The target is a ROK family protein from Providencia, and the chain shown may be only one domain of it. The binder is a small helical protein of 89 residues.

Target sequence: MVNQTGHIDQIKQLNTGIVYRIIDQHGPISRIALSKQAQLAPASITKITRELMDAHLIKELEFPVLGLRGRPAVGLVIESEGWQFLAIRIEGQKLTISLKEINAVTLAQTEYPFTPLGNSEFIDFLSELISQFFASQQKILERVTAISILIDGILDPHTGVIHQHSSFKIHQLAIAEHLTKQTGLPVYLHPPVDALALMDLFSHQEKRKEKISFTYSYKMLLMSWY

Starting binder sequence: MTLEELTDRVVSAYRRYRDDDDDDDSELDSAIRELERELLQKAQSGTLTYDDLMYTYFQLVFVFDGDDELLSRFRPTFALAFFFYRKSR

Every structure and every outcome described here is calculated; none has been measured in a laboratory.

The target site combines a broad strand surface with helices and loops around it. The strands contribute F85, A87, R89, S148, Y188 and H190, a mostly nonpolar surface with polar groups at intervals. To one side lie the helix carrying T16, Y20, R21 and D24 and the stretch from E51 to L57. To another lies the helix carrying V193, A197 and D200. In the starting model, binder helix 3 covers the strands, with F58 and F62 against them and Y57 hydrogen-bonded to the backbone of E101. Binder helix 4 runs past Y20 and E51, and helix 1 touches A197 through R15. The starting binder is the first parent, and a variant replaces the parent only when its predicted binding is better.

The first step makes one mutation in helix 4, P76->Y. The predicted effect is strongly positive, and Y76 is carried forward. P76 rests on the target's Y20 and R21. Y76 keeps both contacts, extends to D24 and forms a hydrogen bond with it. A likely reason is that tyrosine offers a larger aromatic surface plus a polar group, which suits a patch made of an aromatic and two charged residues. Elsewhere, the binder's Y50 now touches W83 and P186 and hydrogen-bonds to the backbone of T145, so the gain may not be wholly local.

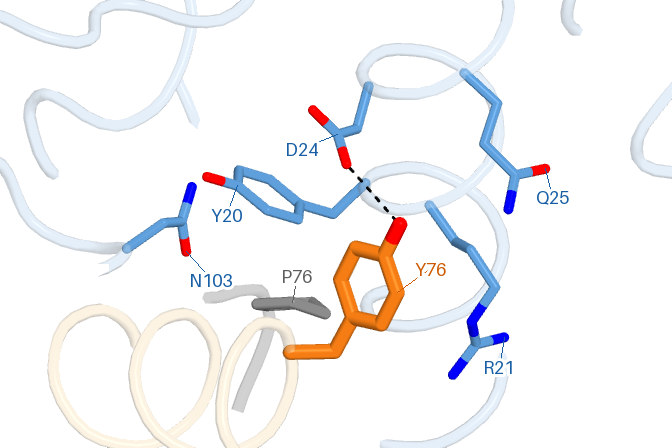
Close-up of P76->Y, with the old side chain in gray, the new one in orange and target residues Y20, R21, D24, Q25 and N103 in blue. Throughout, dashed lines are the polar contacts of just the one model drawn; the discussion ignores those that don't recur across predictions.

The next step tests Q59->E in helix 3. Predicted affinity is essentially unchanged, so the parent stays. Q59 lies against the target's H190, and its backbone hydrogen-bonds to that residue. E59 does the same. Because the hydrogen bond belongs to the binder's backbone, changing the side chain need not disturb it, which probably explains the neutral result. A salt bridge between the binder's R15 and the target's D200 disappears from this model without a visible penalty.

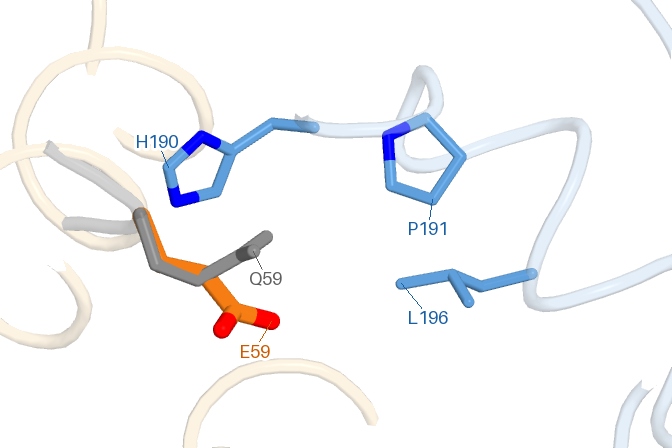
Close-up of Q59->E near target residues H190, P191 and L196.

R86->W, near the end of helix 4, is the following mutation. The calculation neither favors nor disfavors it, and R86 remains in the parent. R86 touches the target's A55 but sits near R143, a residue of like charge. W86 keeps A55, adds contacts with H56 and W83, and hydrogen-bonds to the backbone of D54. Losses elsewhere, of the R15 salt bridge to D200 and the Y50 hydrogen bond to the backbone of T145, may offset these gains.

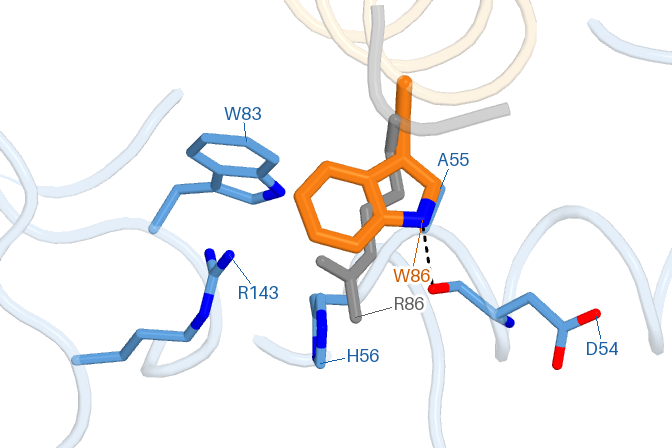
Close-up of R86->W beside target residues D54, A55, H56, W83 and R143.

The next mutation returns to position 76 with Y76->H. Computed binding goes down by a large margin, and Y76 stays. H76 still touches the target's Y20 and R21 and still hydrogen-bonds to D24; what it loses is the packing against D24. Histidine's smaller ring may fill this patch less well, but so small a change in contacts does not fully account for so large a fall. The hydrogen bond to D24 is evidently not enough by itself in the prediction.

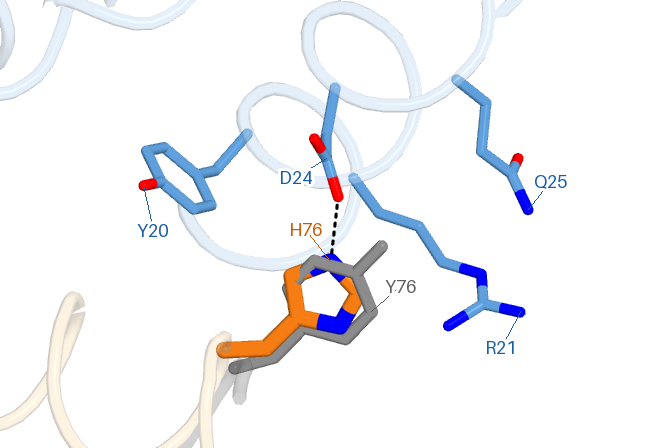
Close-up of Y76->H with target residues Y20, R21, D24 and Q25.

In helix 1, S12->F is tested alone. Predicted affinity holds level, and the parent keeps S12. S12 hydrogen-bonds to the target's D200, whereas F12 gives up that bond and lies against L196 and D200. A polar contact is exchanged for a nonpolar one, and the two may roughly balance. The binder's R15 also switches its salt bridge from D200 to D194.

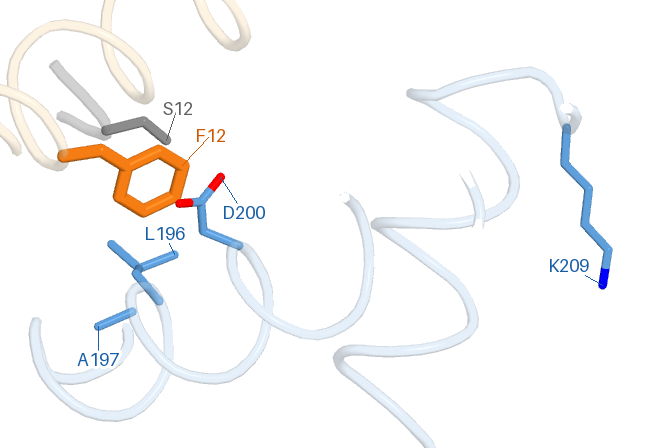
Close-up of S12->F with target residues L196, A197, D200 and K209.

F82->M, in helix 4, comes next. It has no appreciable predicted effect, and F82 is retained. Both side chains touch the same three target residues, W83, F85 and I102. Methionine is not aromatic, but it is nonpolar and long enough to cover the same surface, which fits the level result.

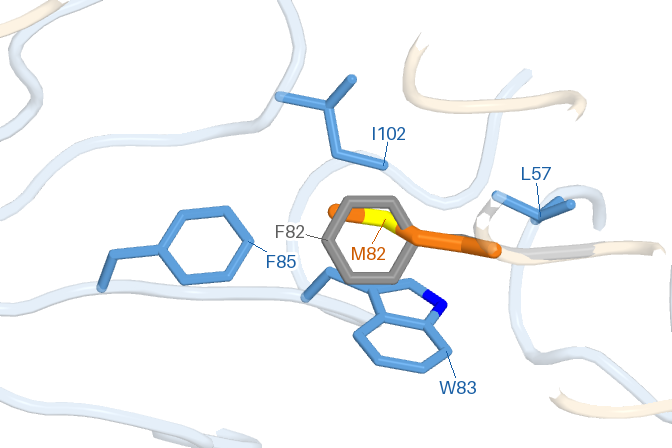
Close-up of F82->M with target residues L57, W83, F85 and I102.

The next step combines three mutations: M54->K and Y57->F in helix 3, and K87->R in helix 4. The combination is strongly disfavored by the calculation, and none is kept. In the parent, M54 lies against the target's F85, A146 and Y188. Y57 touches F85 and I102, and its side chain hydrogen-bonds to the backbone of E101 and A104. K87 forms a salt bridge with E51. The variant has no reliable modelled placement on the target, so its new contacts cannot be read. A charged lysine among nonpolar and aromatic residues is a plausible problem, as is the loss of the Y57 hydroxyl, but the step does not separate them.

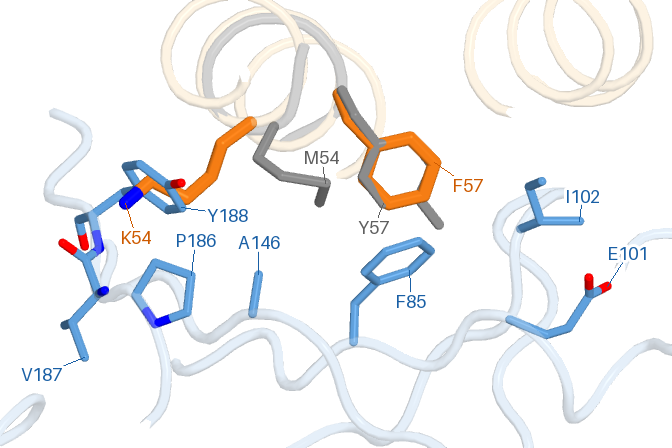
Close-up of Y57->F and M54->K, with the variant laid onto the earlier design's pose, near target residues F85, E101, I102, A146, P186, V187 and Y188.

Q44->E, in helix 2, is a single mutation. Predicted affinity stays where it was, and so does the parent. Q44 hydrogen-bonds to the target's Q13; E44 loses that bond and makes only slight contact with I11 and L14. The neutral outcome suggests that this contact contributes little to the predicted binding. New salt bridges elsewhere, from the binder's R18 to D194 and E36 to K12, may also compensate.

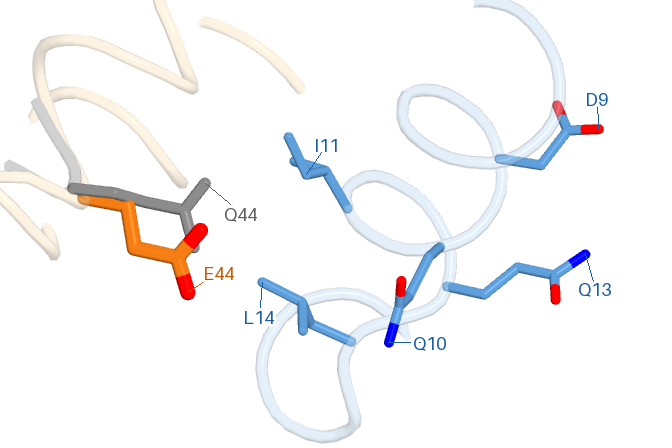
Close-up of Q44->E with target residues D9, Q10, I11, Q13 and L14.

Another step joins S12->F, Y50->F and F84->Y. The outcome is again about level with the parent, which is left unchanged. F12 lies on the target's L196, A197 and D200. F50 keeps T145 and P186 but loses W83 and the hydrogen bonds to T145, as removal of a hydroxyl would suggest. Y84 trades contact with Q13 for a slight touch on L14 and T16. The set as a whole is tolerated, although opposing effects within it could cancel.

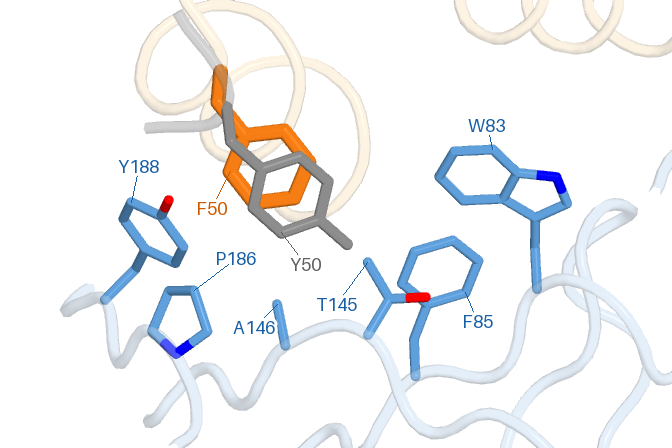
Close-up of Y50->F with target residues W83, F85, T145, A146, P186 and Y188.

F58->H changes one residue in the middle of helix 3. The predicted effect is strongly negative, and F58 stays. In the parent, F58 touches eight target residues: F85, L86, A87, A146, I147, S148, Y188 and H190. With H58, the model gives no dependable position for the binder, so no replacement contacts can be described. Histidine is more polar than phenylalanine, and it probably suits this largely nonpolar surface poorly.

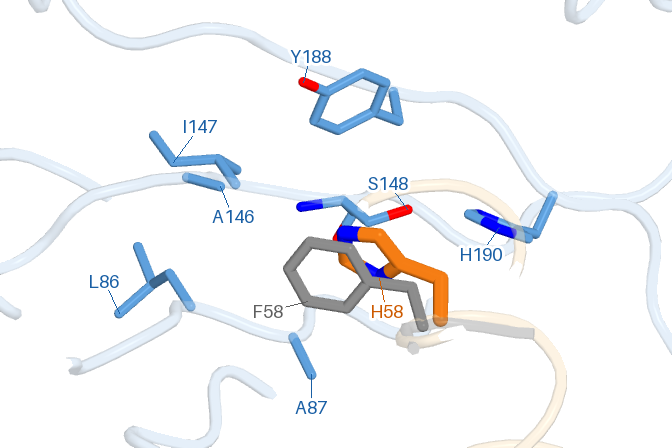
Close-up of F58->H, with the variant laid onto the earlier design's pose, near target residues L86, A87, A146, I147, S148, Y188 and H190.

The next variant carries S12->F, L70->M and A79->P. Computed binding does not move appreciably, and the parent remains. F12 again meets the target's L196, A197 and D200. Residue 70 has no steady contact with the target as either leucine or methionine. P79 keeps the contact with Y20 and adds I102. Proline often disturbs a helix, yet no net cost appears in this combination.

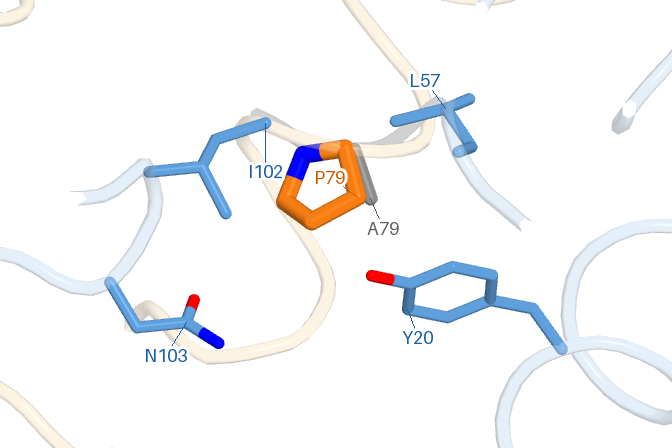
Close-up of A79->P with target residues Y20, L57, I102 and N103.

Y50->F, F58->W and L80->I are then made together. Predicted affinity falls, plainly though not as far as with H58, and all three are dropped. I80 keeps L80's contacts with the target's T16 and G17, while F50 is left with only light contacts. W58 gains K100 and a hydrogen bond to S148 but loses L86, A146, I147 and Y188. Tryptophan's bulk may fit this surface less well than phenylalanine, though the step does not isolate it.

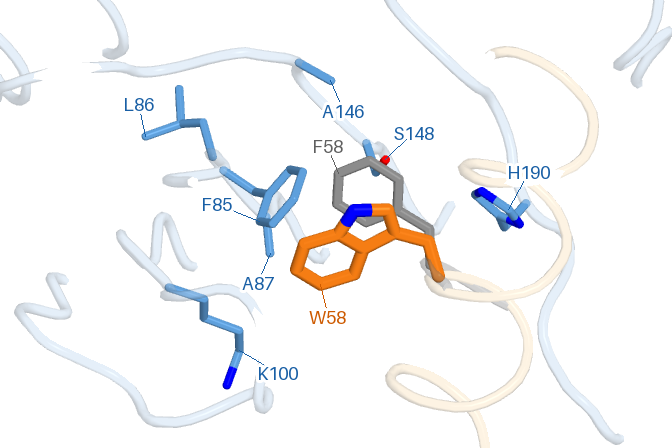
Close-up of F58->W with target residues F85, L86, A87, K100, A146, S148 and H190.

The next combination is S12->F, R15->I and R86->W. Predicted affinity rises, and all three mutations join Y76 in the new parent. F12 lies on the target's L196 and D200. I15 gives up R15's salt bridge with D200 but keeps A197 and adds V193. W86 touches A55, H56, W83 and R143 and hydrogen-bonds to the backbone of D54. Since S12->F and R86->W are each neutral alone, the gain may come from R15->I, whose nonpolar side chain suits V193 and A197, or from the three acting together. R15->I is not tested by itself, so the question stays open.

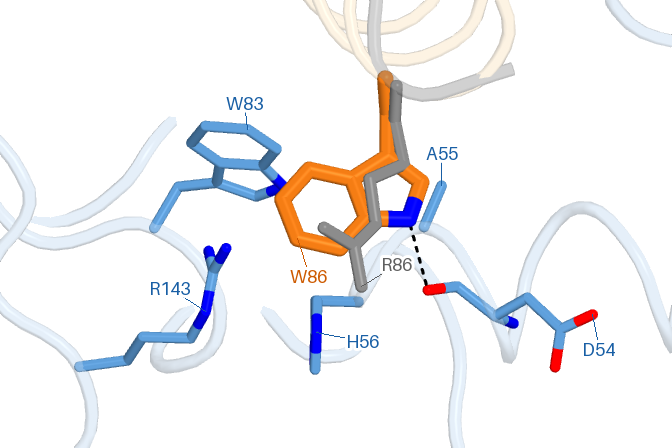
Close-up of R86->W in the combined variant, with target residues D54, A55, H56, W83 and R143.

From this parent, V63->A, L71->R and S88->N are tried together. The predicted effect is close to nil, and the parent is kept. A63 retains only a faint contact with the target's V193, and R71 gives up A104 for light contact with N103 and V105. Residue 88 has no steady contact before or after. The binder's D65 loses its salt bridges to R89 and K100, while D67 gains one to K100, which may partly make up for the loss.

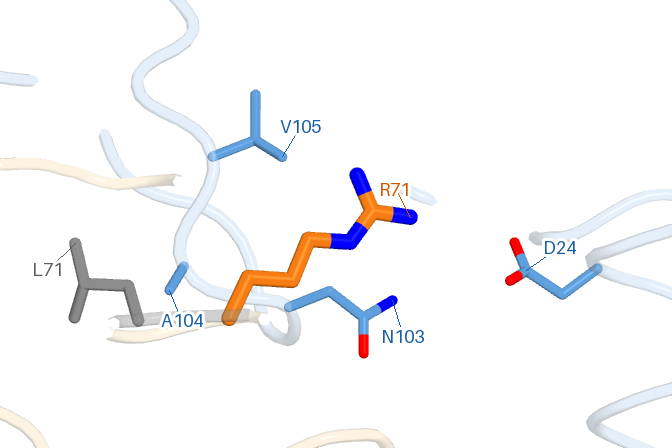
Close-up of L71->R with target residues D24, N103, A104 and V105.

D51->L, M54->W and Y57->W all fall in helix 3. Computed binding drops sharply, and none is carried forward. L51 still touches the target's Y188 but loses D51's hydrogen bond to it. W54 exchanges A146 for T145. W57 loses F85 and keeps a hydrogen bond to the backbone of I102 but not those to E101 and A104. Two added tryptophans may be too bulky for this closely packed region, but the separate contributions are unknown.

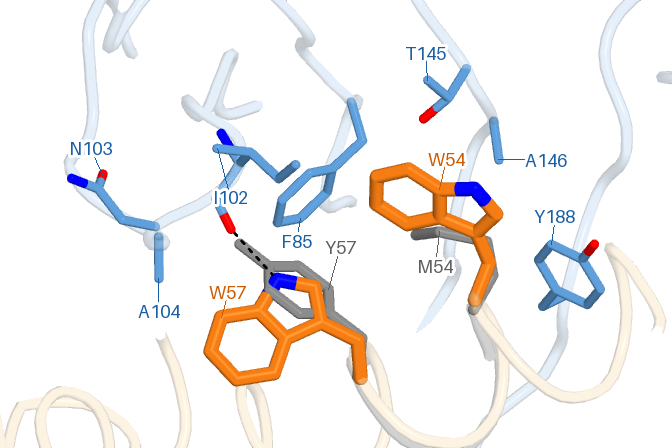
Close-up of Y57->W and M54->W with target residues F85, I102, N103, A104, T145, A146 and Y188.

A79->P is now tested on its own. Predicted affinity is again about the same, and A79 stays. P79 keeps the target's Y20 and adds I102, while the binder's R75 loses D24 and N103 and Y50 loses W83. These small exchanges may cancel.

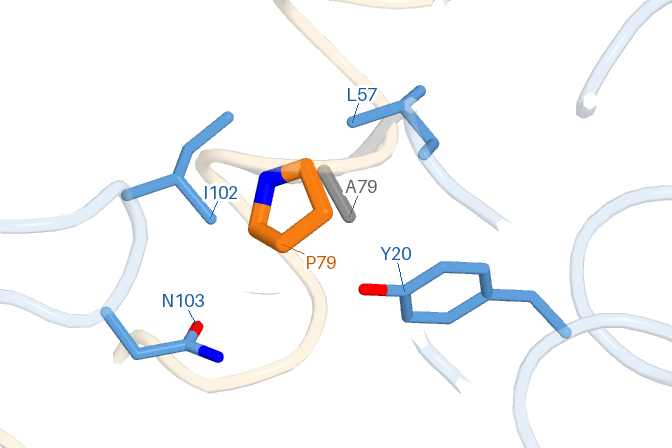
Close-up of A79->P alone, with target residues Y20, L57, I102 and N103.

The best design overall is therefore the parent carrying P76->Y, S12->F, R15->I and R86->W. Its predicted affinity is far higher than that of the starting binder.

Final binder sequence: MTLEELTDRVVFAYIRYRDDDDDDDSELDSAIRELERELLQKAQSGTLTYDDLMYTYFQLVFVFDGDDELLSRFRYTFALAFFFYWKSR

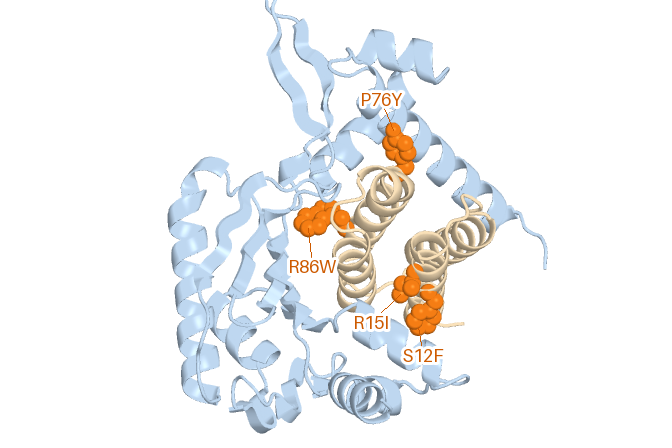
The whole final complex, with the target in pale blue, the binder in pale orange and the side chains that differ from the start shown as orange spheres.

For this target, the predictions favor an aromatic, nonpolar center with selected polar contacts around it. At binder position 58, facing the strands from F85 to S148 and H190, they favor phenylalanine. Histidine is strongly disfavored there, and tryptophan is doubtful because it was tried only in company. Position 76, facing Y20, R21 and D24, favors tyrosine over both proline and histidine by a wide margin.

Positions 54 and 57 are best left as methionine and tyrosine for now. Both combinations that change them are strongly disfavored, although neither shows which mutation is responsible. Along helix 1, nonpolar side chains at 12 and 15 suit L196, V193 and A197, and tryptophan at 86 suits the surface around H56 and W83. That advice rests on the three together, since phenylalanine at 12 and tryptophan at 86 do nothing measurable alone in the calculation.

Other positions are more forgiving. Residues 44, 59, 79 and 82 each accept the single replacement tested, with little predicted change. The salt bridge from R15 to D200 also seems expendable, as it vanishes from several neutral models and from the best design. The main things to avoid are polar replacements at the center of the strand surface and the assumption that one retained hydrogen bond will preserve predicted binding.